# Edits to a nanobody directed at MoaC

The target is the probable cyclic pyranopterin monophosphate synthase (MoaC) of *Pyrobaculum aerophilum*.

Target sequence: MIVDISKKPDVFRYARASANADVKKCNTAVAAKAATVASRYLPFLHPLPLSATAWCKDGKFYVEGIAHWQTGVEMDVLFGVLVGLLGSGAVKIENLRVEIKQKQTTPPIIENVNTSEAPITREGDLVASAYGRMKVVNLDIVKNPVEKGHPIYAAQTAAALNAKRLCELLGGPCPSVQHFKIEIITSDSVEVRTFIKARDITPAPEALFSAGVALLTIWDMIKKYEKDENGQYPYTYISELHLD

Starting nanobody, numbered sequentially along the chain: EVQLVESGGGLVQPGGSLTLSCAASGFTFSSYWLAWYRQAPGKKRELVAGISSGGDTLYMDSVKGRFTISRDNAKNSVYLQMNSLRAEDTAVYYCAAEYGDSYIDYWGQGTLVTVSS

In silico complex, binder last:
Amino acid sequence: MIVDISKKPDVFRYARASANADVKKCNTAVAAKAATVASRYLPFLHPLPLSATAWCKDGKFYVEGIAHWQTGVEMDVLFGVLVGLLGSGAVKIENLRVEIKQKQTTPPIIENVNTSEAPITREGDLVASAYGRMKVVNLDIVKNPVEKGHPIYAAQTAAALNAKRLCELLGGPCPSVQHFKIEIITSDSVEVRTFIKARDITPAPEALFSAGVALLTIWDMIKKYEKDENGQYPYTYISELHLD
Amino acid sequence: EVQLVESGGGLVQPGGSLTLSCAASGFTFSSYWLAWYRQAPGKKRELVAGISSGGDTLYMDSVKGRFTISRDNAKNSVYLQMNSLRAEDTAVYYCAAEYGDSYIDYWGQGTLVTVSS
Repeated sequence: MIVDISKKPDVFRYARASANADVKKCNTAVAAKAATVASRYLPFLHPLPLSATAWCKDGKFYVEGIAHWQTGVEMDVLFGVLVGLLGSGAVKIENLRVEIKQKQTTPPIIENVNTSEAPITREGDLVASAYGRMKVVNLDIVKNPVEKGHPIYAAQTAAALNAKRLCELLGGPCPSVQHFKIEIITSDSVEVRTFIKARDITPAPEALFSAGVALLTIWDMIKKYEKDENGQYPYTYISELHLD
Repeated sequence: EVQLVESGGGLVQPGGSLTLSCAASGFTFSSYWLAWYRQAPGKKRELVAGISSGGDTLYMDSVKGRFTISRDNAKNSVYLQMNSLRAEDTAVYYCAAEYGDSYIDYWGQGTLVTVSS
């Protein structure tokens, strides 16, 4: 279910997300663009008119966003970081998290930074597997239906759909998916493993993307239970996301 | 003025039962997600149970099968039936209300539940 927000007022919504990754060139243009269309990929996310900026500094990739709207923008900027790093050629992503989210009565200032692009390289095996782990406060909630639906079943469906859709965001040649498998386990965290076979080009970016989308779908469905009293996420983040 | 007023807390023996009540005013109760949270001394406030505007229930594993959340929209009230109480259920219990996939909009003042032999 996409939750009813019809009675919420418009306010300025700000968020900044980041992740650690070792990339040679940052694709900040892809990241900023992806954040603006995140609701087309994360199935329960409300659409909103986002302005987004991305940058890299000292081994970290950042996306920040602002909207004058009814809903927060933290899931949109998290999605921007994920896609931006995949568009930068990342094979290992750590600590994908919300650094801060805020409501404001005045517009926040977003830095004017130059965008950069990097071509994605499609060299590699035609079979790929990825692993992801997300720290959460409320593992019990992940295992049970919530107002939006069942987090695990929704994540499996969102991941399968999105395994075929990364090219919409990155461009270039697309793998022809021949097989997709996903496993989600709740241990002391939420763990995901994806497996993809493709015909002519490596699906390695798609294995990472589908794993990341699964975790972000779960996060979006449980996010009201994960926030602290200040509306922040001090204990909820994707600790690791990498190719096997 | 929005108010959430908890009642029904007290001292109870292990294995006993209590019913908590929360009376609400100052907002459109039927549109809100309602919940019970609890906070033990020195611990973080944690979700116990929730109930959507449509009546769908959610329970934390530690209370599942022992606690029942319910709502009465005609009385603007939410209830927590607590059965088979244990020492670890000792806490201040808070009524909470939320709208629109945000964080808690309104908190009650809390009611103390003590489970001791």

All structures and binding effects described here are computed predictions, not measurements.

## Ala97Lys + Ile104Leu

The design bearing Ala97Lys + Ile104Leu is predicted to engage the target far less tightly than its parent, the starting nanobody. Neither original CDR3 residue steadily touches the target, and the design cannot be placed reliably, so contacts do not explain the loss.

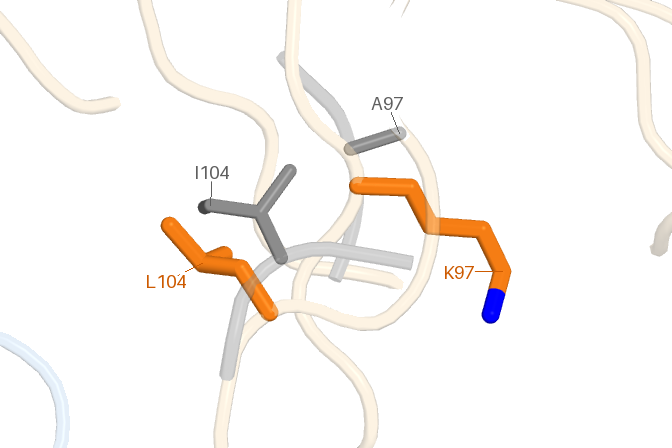
Ala97Lys and Ile104Leu, with old side chains gray and new ones orange; target residues, blue elsewhere, are too distant to appear. Dashes in these pictures mark polar contacts in a single prediction; a bond that most other predictions lack is treated as absent in the text.

## Leu58Trp

Relative to the parent, Leu58Trp weakens the predicted association. Leu58 in CDR2 rests against target Ile141 and Tyr225. Tryptophan may be too bulky there, although its placement is uncertain.

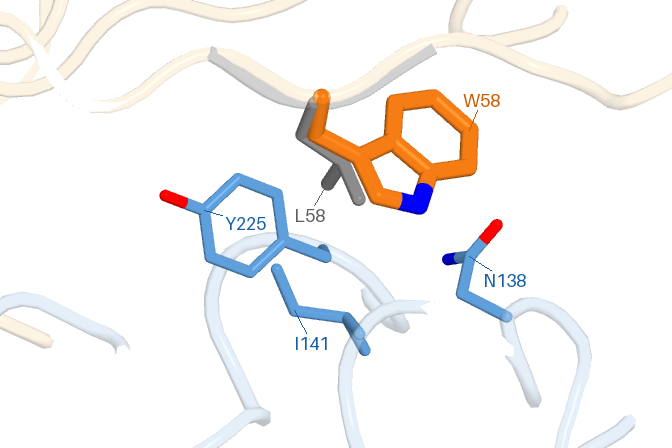
Leu58Trp with target Asn138, Ile141 and Tyr225, the old binder overlaid on the new pose.

## Asp101Glu

The Asp101Glu design is modelled to bind less tightly than the parent. Asp101 in CDR3 forms salt bridges with target Lys148 and Lys223, near the like-charged Asp220. A longer acid may disturb that arrangement in this parent, but no dependable structure confirms it.

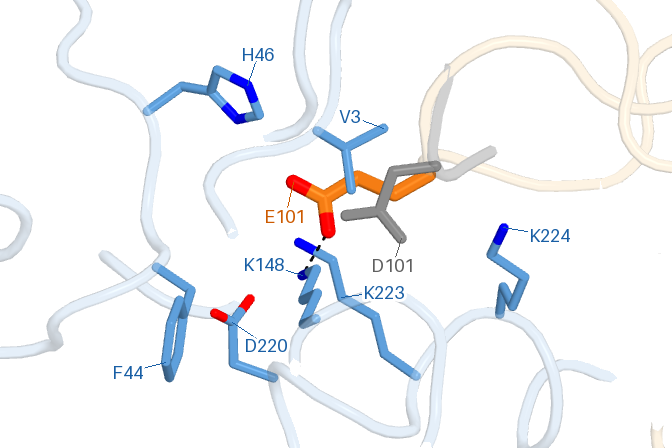
Asp101Glu with target Val3, Lys148, Asp220 and Lys223.

## Tyr99Trp

Tyr99Trp is expected to give much weaker binding than the parent shows. Tyr99 in CDR3 lies against target Lys7 and Lys8. The larger indole perhaps fits poorly, though the new binding mode is unresolved.

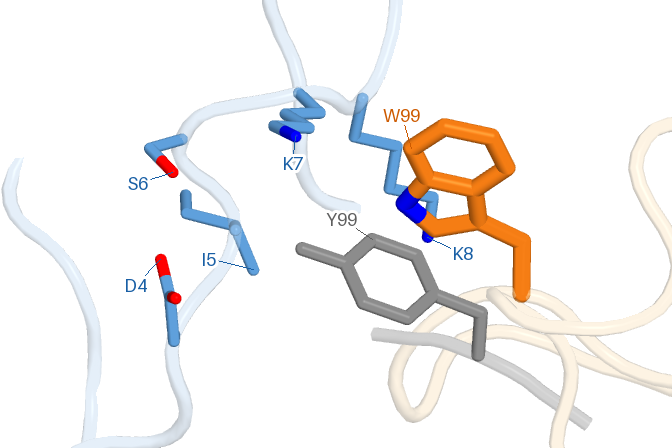
Tyr99Trp with target residues Asp4 through Lys8.

## Asp56Lys + Leu58Val + Asp61Lys

With Asp56Lys + Leu58Val + Asp61Lys, the binder is predicted to hold the target less tightly than the parent does. Binder Asp56 has no steady partner, Leu58 meets target Ile141 and Tyr225, and framework Asp61 contacts target Asp140 and Lys143. The new complex is too uncertain to assign blame.

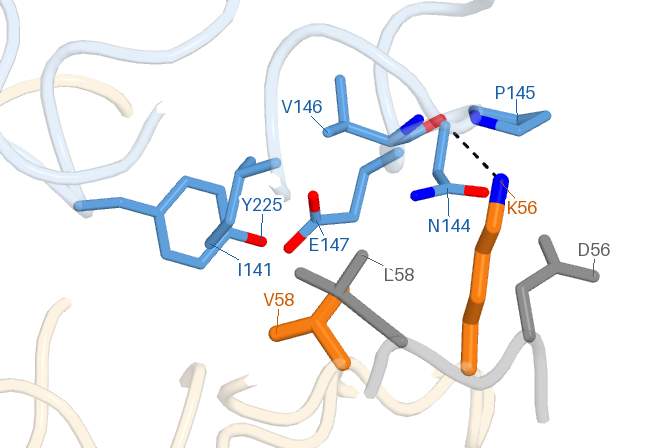
Leu58Val and Asp56Lys with target Ile141, Glu147 and Tyr225.

## Leu58Val + Ser102Asp

Compared with the parent, Leu58Val + Ser102Asp strengthens the computed association, and both edits carry forward. Binder Val58 keeps the packing against target Ile141 and Tyr225. In CDR3, where serine only grazes the target, Asp102 forms salt bridges with target Lys8 and Arg13, and its backbone hydrogen-bonds to target Lys101 and Lys227.

Binder Tyr103 also gains hydrogen bonds to the target backbone, while binder Asp101 loses its bridge to target Lys223. Matching an acid to this basic patch plausibly helps, though neither edit is tested alone.

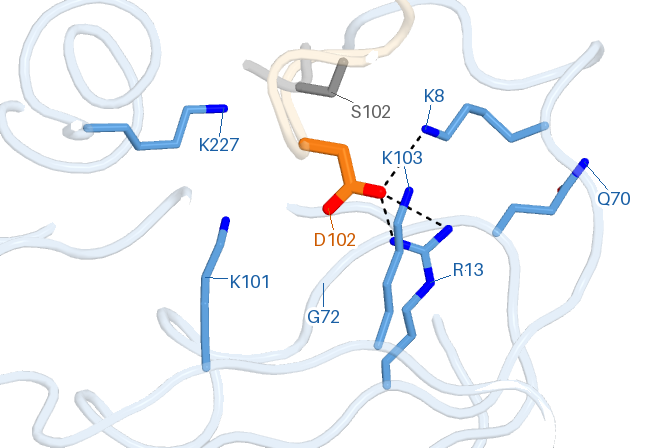
Ser102Asp with target Lys8, Arg13, Lys101 and Lys227.

## Val58Leu + Asp101Glu + Ile104Leu

The Val58Leu + Asp101Glu + Ile104Leu design is predicted to bind far less tightly than its new parent. It alters the binder's contact with target Ile141 and Tyr225, the acid bridging target Lys148 and Lys227, and a residue without steady contacts. Lacking a trustworthy structure, the cause stays open.

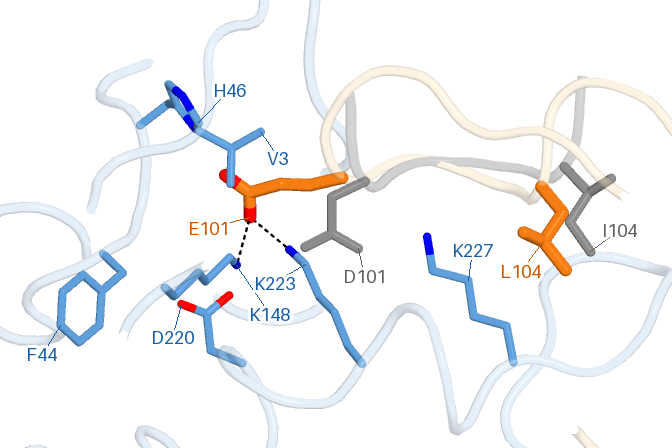
Asp101Glu and Ile104Leu with target Lys148, Lys223 and Lys227.

## Val58Tyr + Asp102Ser

Val58Tyr + Asp102Ser is expected to bind much more weakly than the parent. The binder loses the acid paired with target Lys8 and Arg13, and tyrosine may crowd target Ile141 and Tyr225. Both explanations are tentative because the design's orientation is unclear.

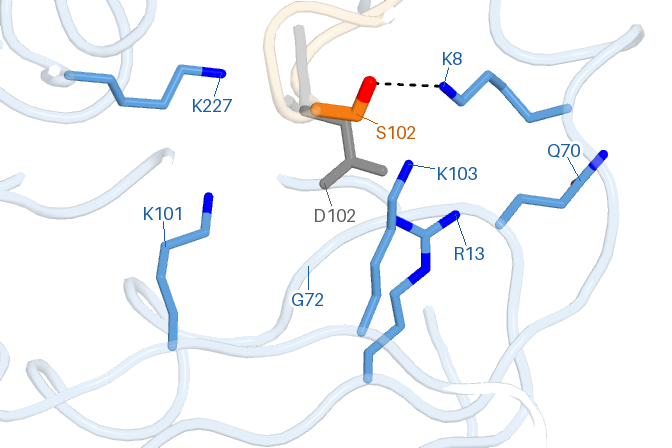
Asp102Ser with target Lys8, Arg13 and Lys101.

## Val58Ile + Asp61Lys + Asp102Ser

The design bearing Val58Ile + Asp61Lys + Asp102Ser is modelled to engage far less tightly than the parent. The same acid is removed, alongside edits facing target Ile141 and Asp140. Its loss may contribute, but the new contacts cannot be read reliably.

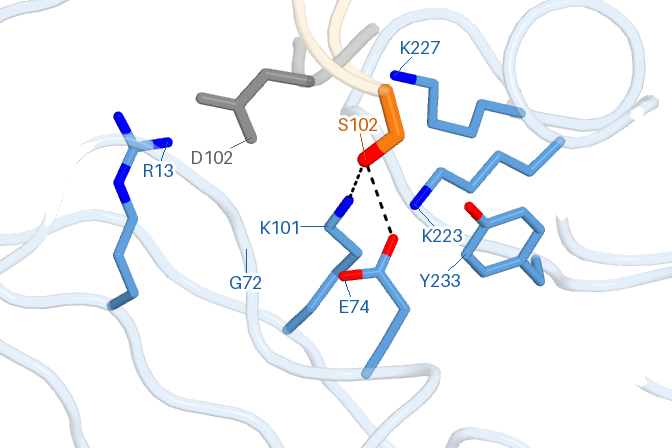
Asp102Ser with target Arg13, Lys101 and Lys227.

## Asp56Tyr + Asp102Ser

Relative to the parent, Asp56Tyr + Asp102Ser weakens predicted binding. Binder Asp56 only brushes target Glu147, whereas tyrosine lies along target Pro145, Val146 and Glu147. Binder Ser102 hydrogen-bonds to target Lys8 but cannot form salt bridges, a loss that the added CDR2 packing apparently fails to offset.

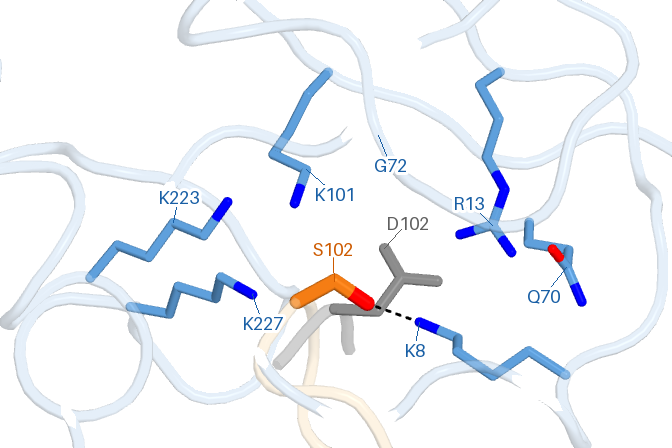
Asp102Ser with target Lys8, Arg13, Lys223 and Lys227.

## Ser31Asp + Asp56Ser + Asp102Ser

The Ser31Asp + Asp56Ser + Asp102Ser design is computed to bind less tightly than the parent. In CDR1, Asp31 replaces a hydrogen bond to target Lys7 with a salt bridge, but binder Ser56 has no steady contact and Ser102 scarcely reaches the target. Again, losing the acid at 102 is a likely cost.

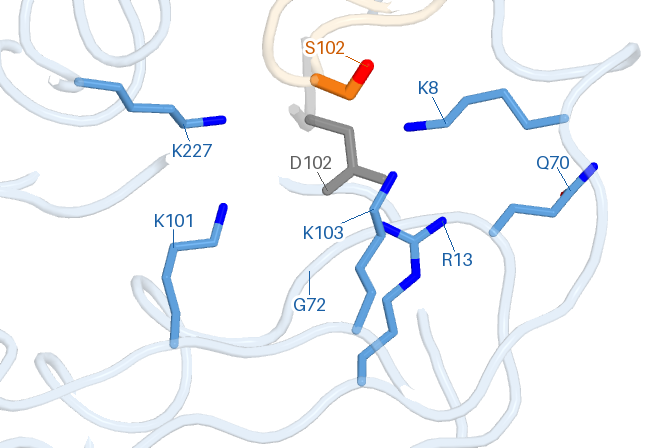
Asp102Ser with target Lys8, Arg13, Lys103 and Lys227.

## Trp33Asp + Gly50Tyr + Asp56Ser + Tyr103Trp

Trp33Asp + Gly50Tyr + Asp56Ser + Tyr103Trp is expected to bind much more strongly than the parent and replaces it. In CDR1, Asp33 trades tryptophan's packing against target Lys224 and Tyr225 for a salt bridge to that lysine. Tyr50 in CDR2 takes over the packing from a position where glycine has no steady contact, so these edits appear complementary.

Binder Trp103 still lies along target Lys101, Gln102 and Lys103, but hydrogen-bonds to the backbone of target Asn230 in place of tyrosine's backbone partners. Binder Ser56 has no stable partner. The gain belongs to the set as a whole.

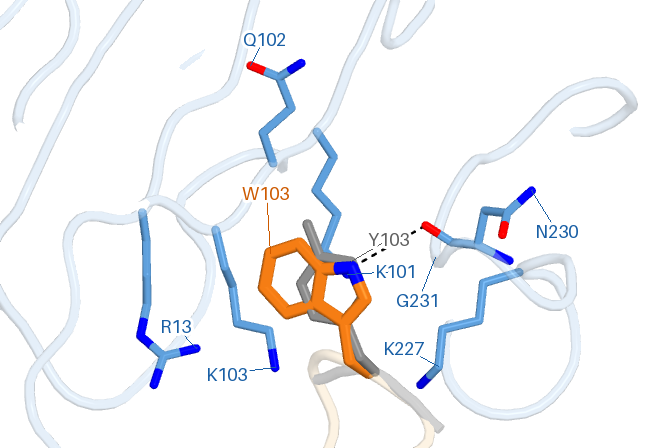
Tyr103Trp with target Lys101, Gln102, Lys103 and Asn230.

## Ser56Arg + Asp61Lys

The binder bearing Ser56Arg + Asp61Lys is predicted to engage about as tightly as the parent, which is retained. Its Arg56 newly reaches target Pro145, Val146 and Glu147, while its Lys61 sheds both a hydrogen bond and a like-charge pairing with target Asp140. Added contact brings no evident net benefit.

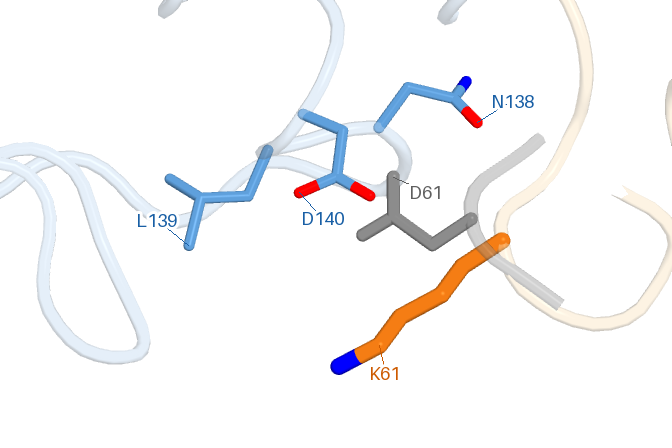
Asp61Lys with target Asn138, Leu139 and Asp140.

## Asp61Lys + Tyr99Trp + Trp103Tyr

Against the parent, Asp61Lys + Tyr99Trp + Trp103Tyr weakens the modelled association. Binder Trp99 loses tyrosine's contacts with target Asp4 and Ile5, binder Tyr103 exchanges the bond to target Asn230 for other backbone bonds, and binder Lys61 hardly meets the target. The earlier Tyr99Trp result makes that edit a suspect, though it is not isolated here.

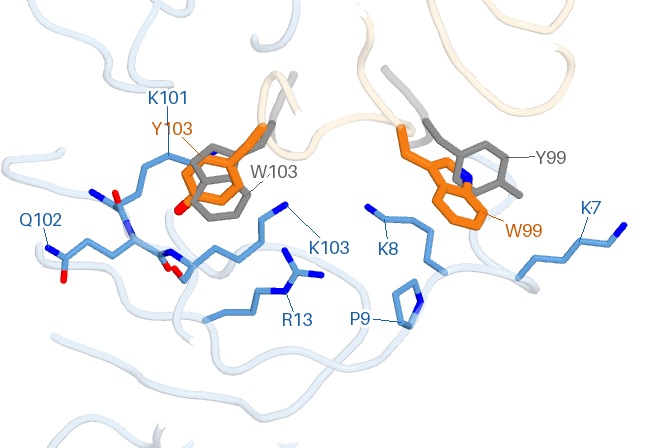
Trp103Tyr and Tyr99Trp with target Lys7, Lys8, Lys101 and Gln102.

## Val58Thr

The Val58Thr design is predicted to bind less tightly than the parent. Threonine resembles valine in shape and still touches target Ile141 and Tyr225, but swaps a methyl for a hydroxyl. A polar group probably suits this hydrophobic patch less well.

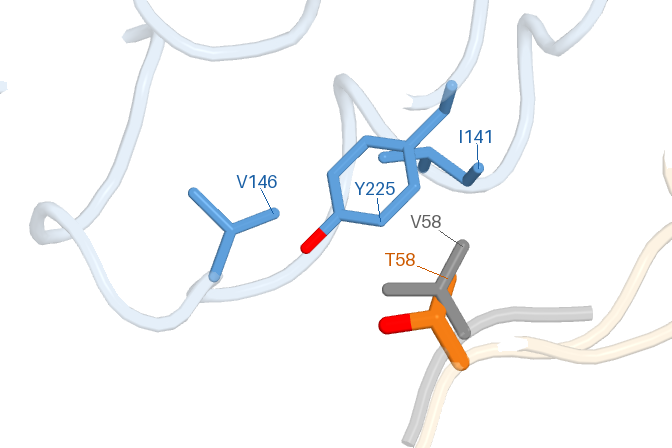
Val58Thr with target Ile141, Val146 and Tyr225.

## Ser56Asn + Asp101Glu

Ser56Asn + Asp101Glu is expected to bind more strongly than the parent, and both edits are kept. Binder Asn56 only skims the target around Glu147. Binder Glu101 preserves aspartate's salt bridges to target Lys148 and Lys223, so contacts do not explain the gain. Since glutamate alone is unfavorable in the starting nanobody, either its changed surroundings or Asn56 may make the difference.

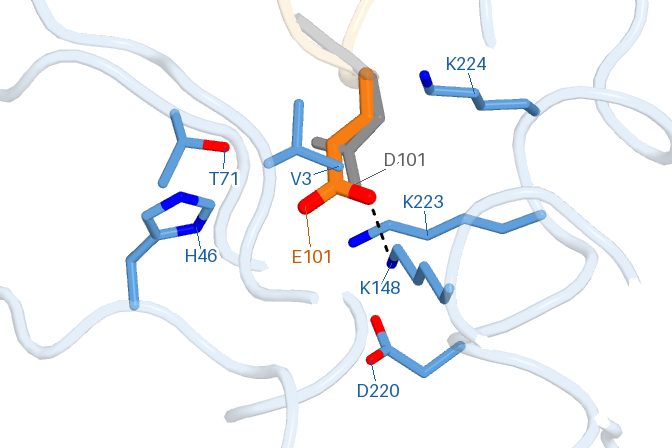
Asp101Glu with target Lys148, Asp220, Lys223 and Lys224.

## Thr57Ile

With Thr57Ile, the binder is modelled to engage about as tightly as the parent, and the edit is not kept. Neither side chain at this CDR2 position steadily contacts the target, consistent with a neutral effect.

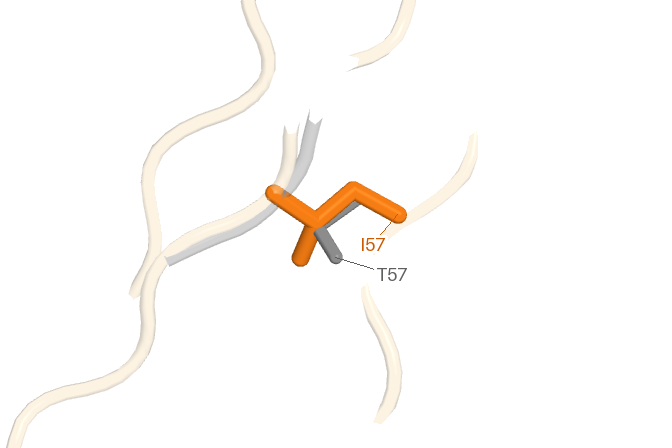
Thr57Ile, with no target residue near enough to draw.

## Asp61Lys

Relative to the parent, Asp61Lys slightly strengthens the predicted association and is kept. Framework Asp61 sits near target Asp140, which lysine hardly touches. Relief of repulsion is therefore a likelier explanation than a new bond.

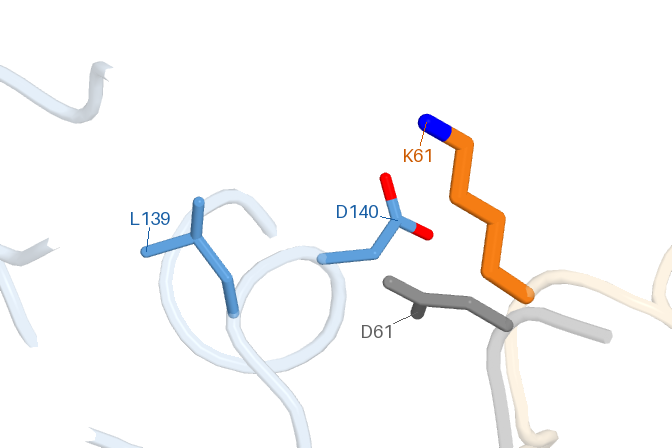
Asp61Lys with target Leu139 and Asp140.

## The accumulated edits

The best design carries Trp33Asp + Gly50Tyr + Asp56Asn + Leu58Val + Asp61Lys + Asp101Glu + Ser102Asp + Tyr103Trp. It is predicted to bind far more tightly than the starting nanobody, through a confidently modelled interface.

Final sequence: EVQLVESGGGLVQPGGSLTLSCAASGFTFSSYDLAWYRQAPGKKRELVAYISSGGNTVYMKSVKGRFTISRDNAKNSVYLQMNSLRAEDTAVYYCAAEYGEDWIDYWGQGTLVTVSS

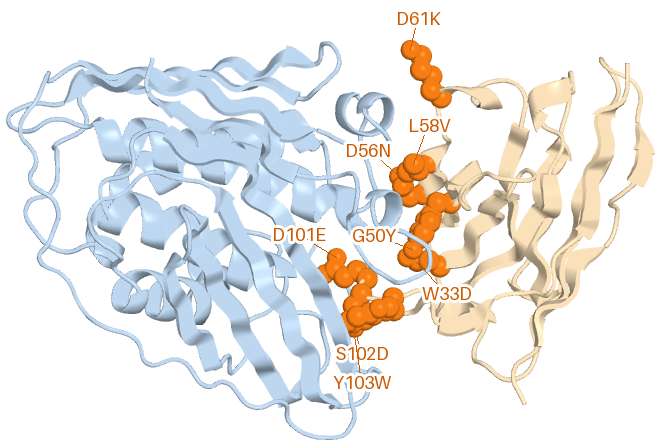
The final complex, with the target pale blue, the binder pale orange and side chains differing from the start as orange spheres.

The predictions favor a binder that meets this target's basic residues with acids. Binder Asp102 pairs with target Lys8 and Arg13, binder Glu101 with target Lys148 and Lys223, and binder Asp33 with target Lys224. The preferred acid at binder position 101 may depend on context.

Aromatic and aliphatic side chains supply the packing. The favored binder places Tyr99 against the target's N-terminal segment, Trp103 along target Lys101 to Lys103, Tyr50 on target Lys224 and Tyr225, and a compact, nonpolar Val58 on target Ile141 and Tyr225. In the binder, the predictions argue against tryptophan at 99, aromatic or polar residues at 58, reverting 102 to serine and, more mildly, an acid at 61 beside target Asp140.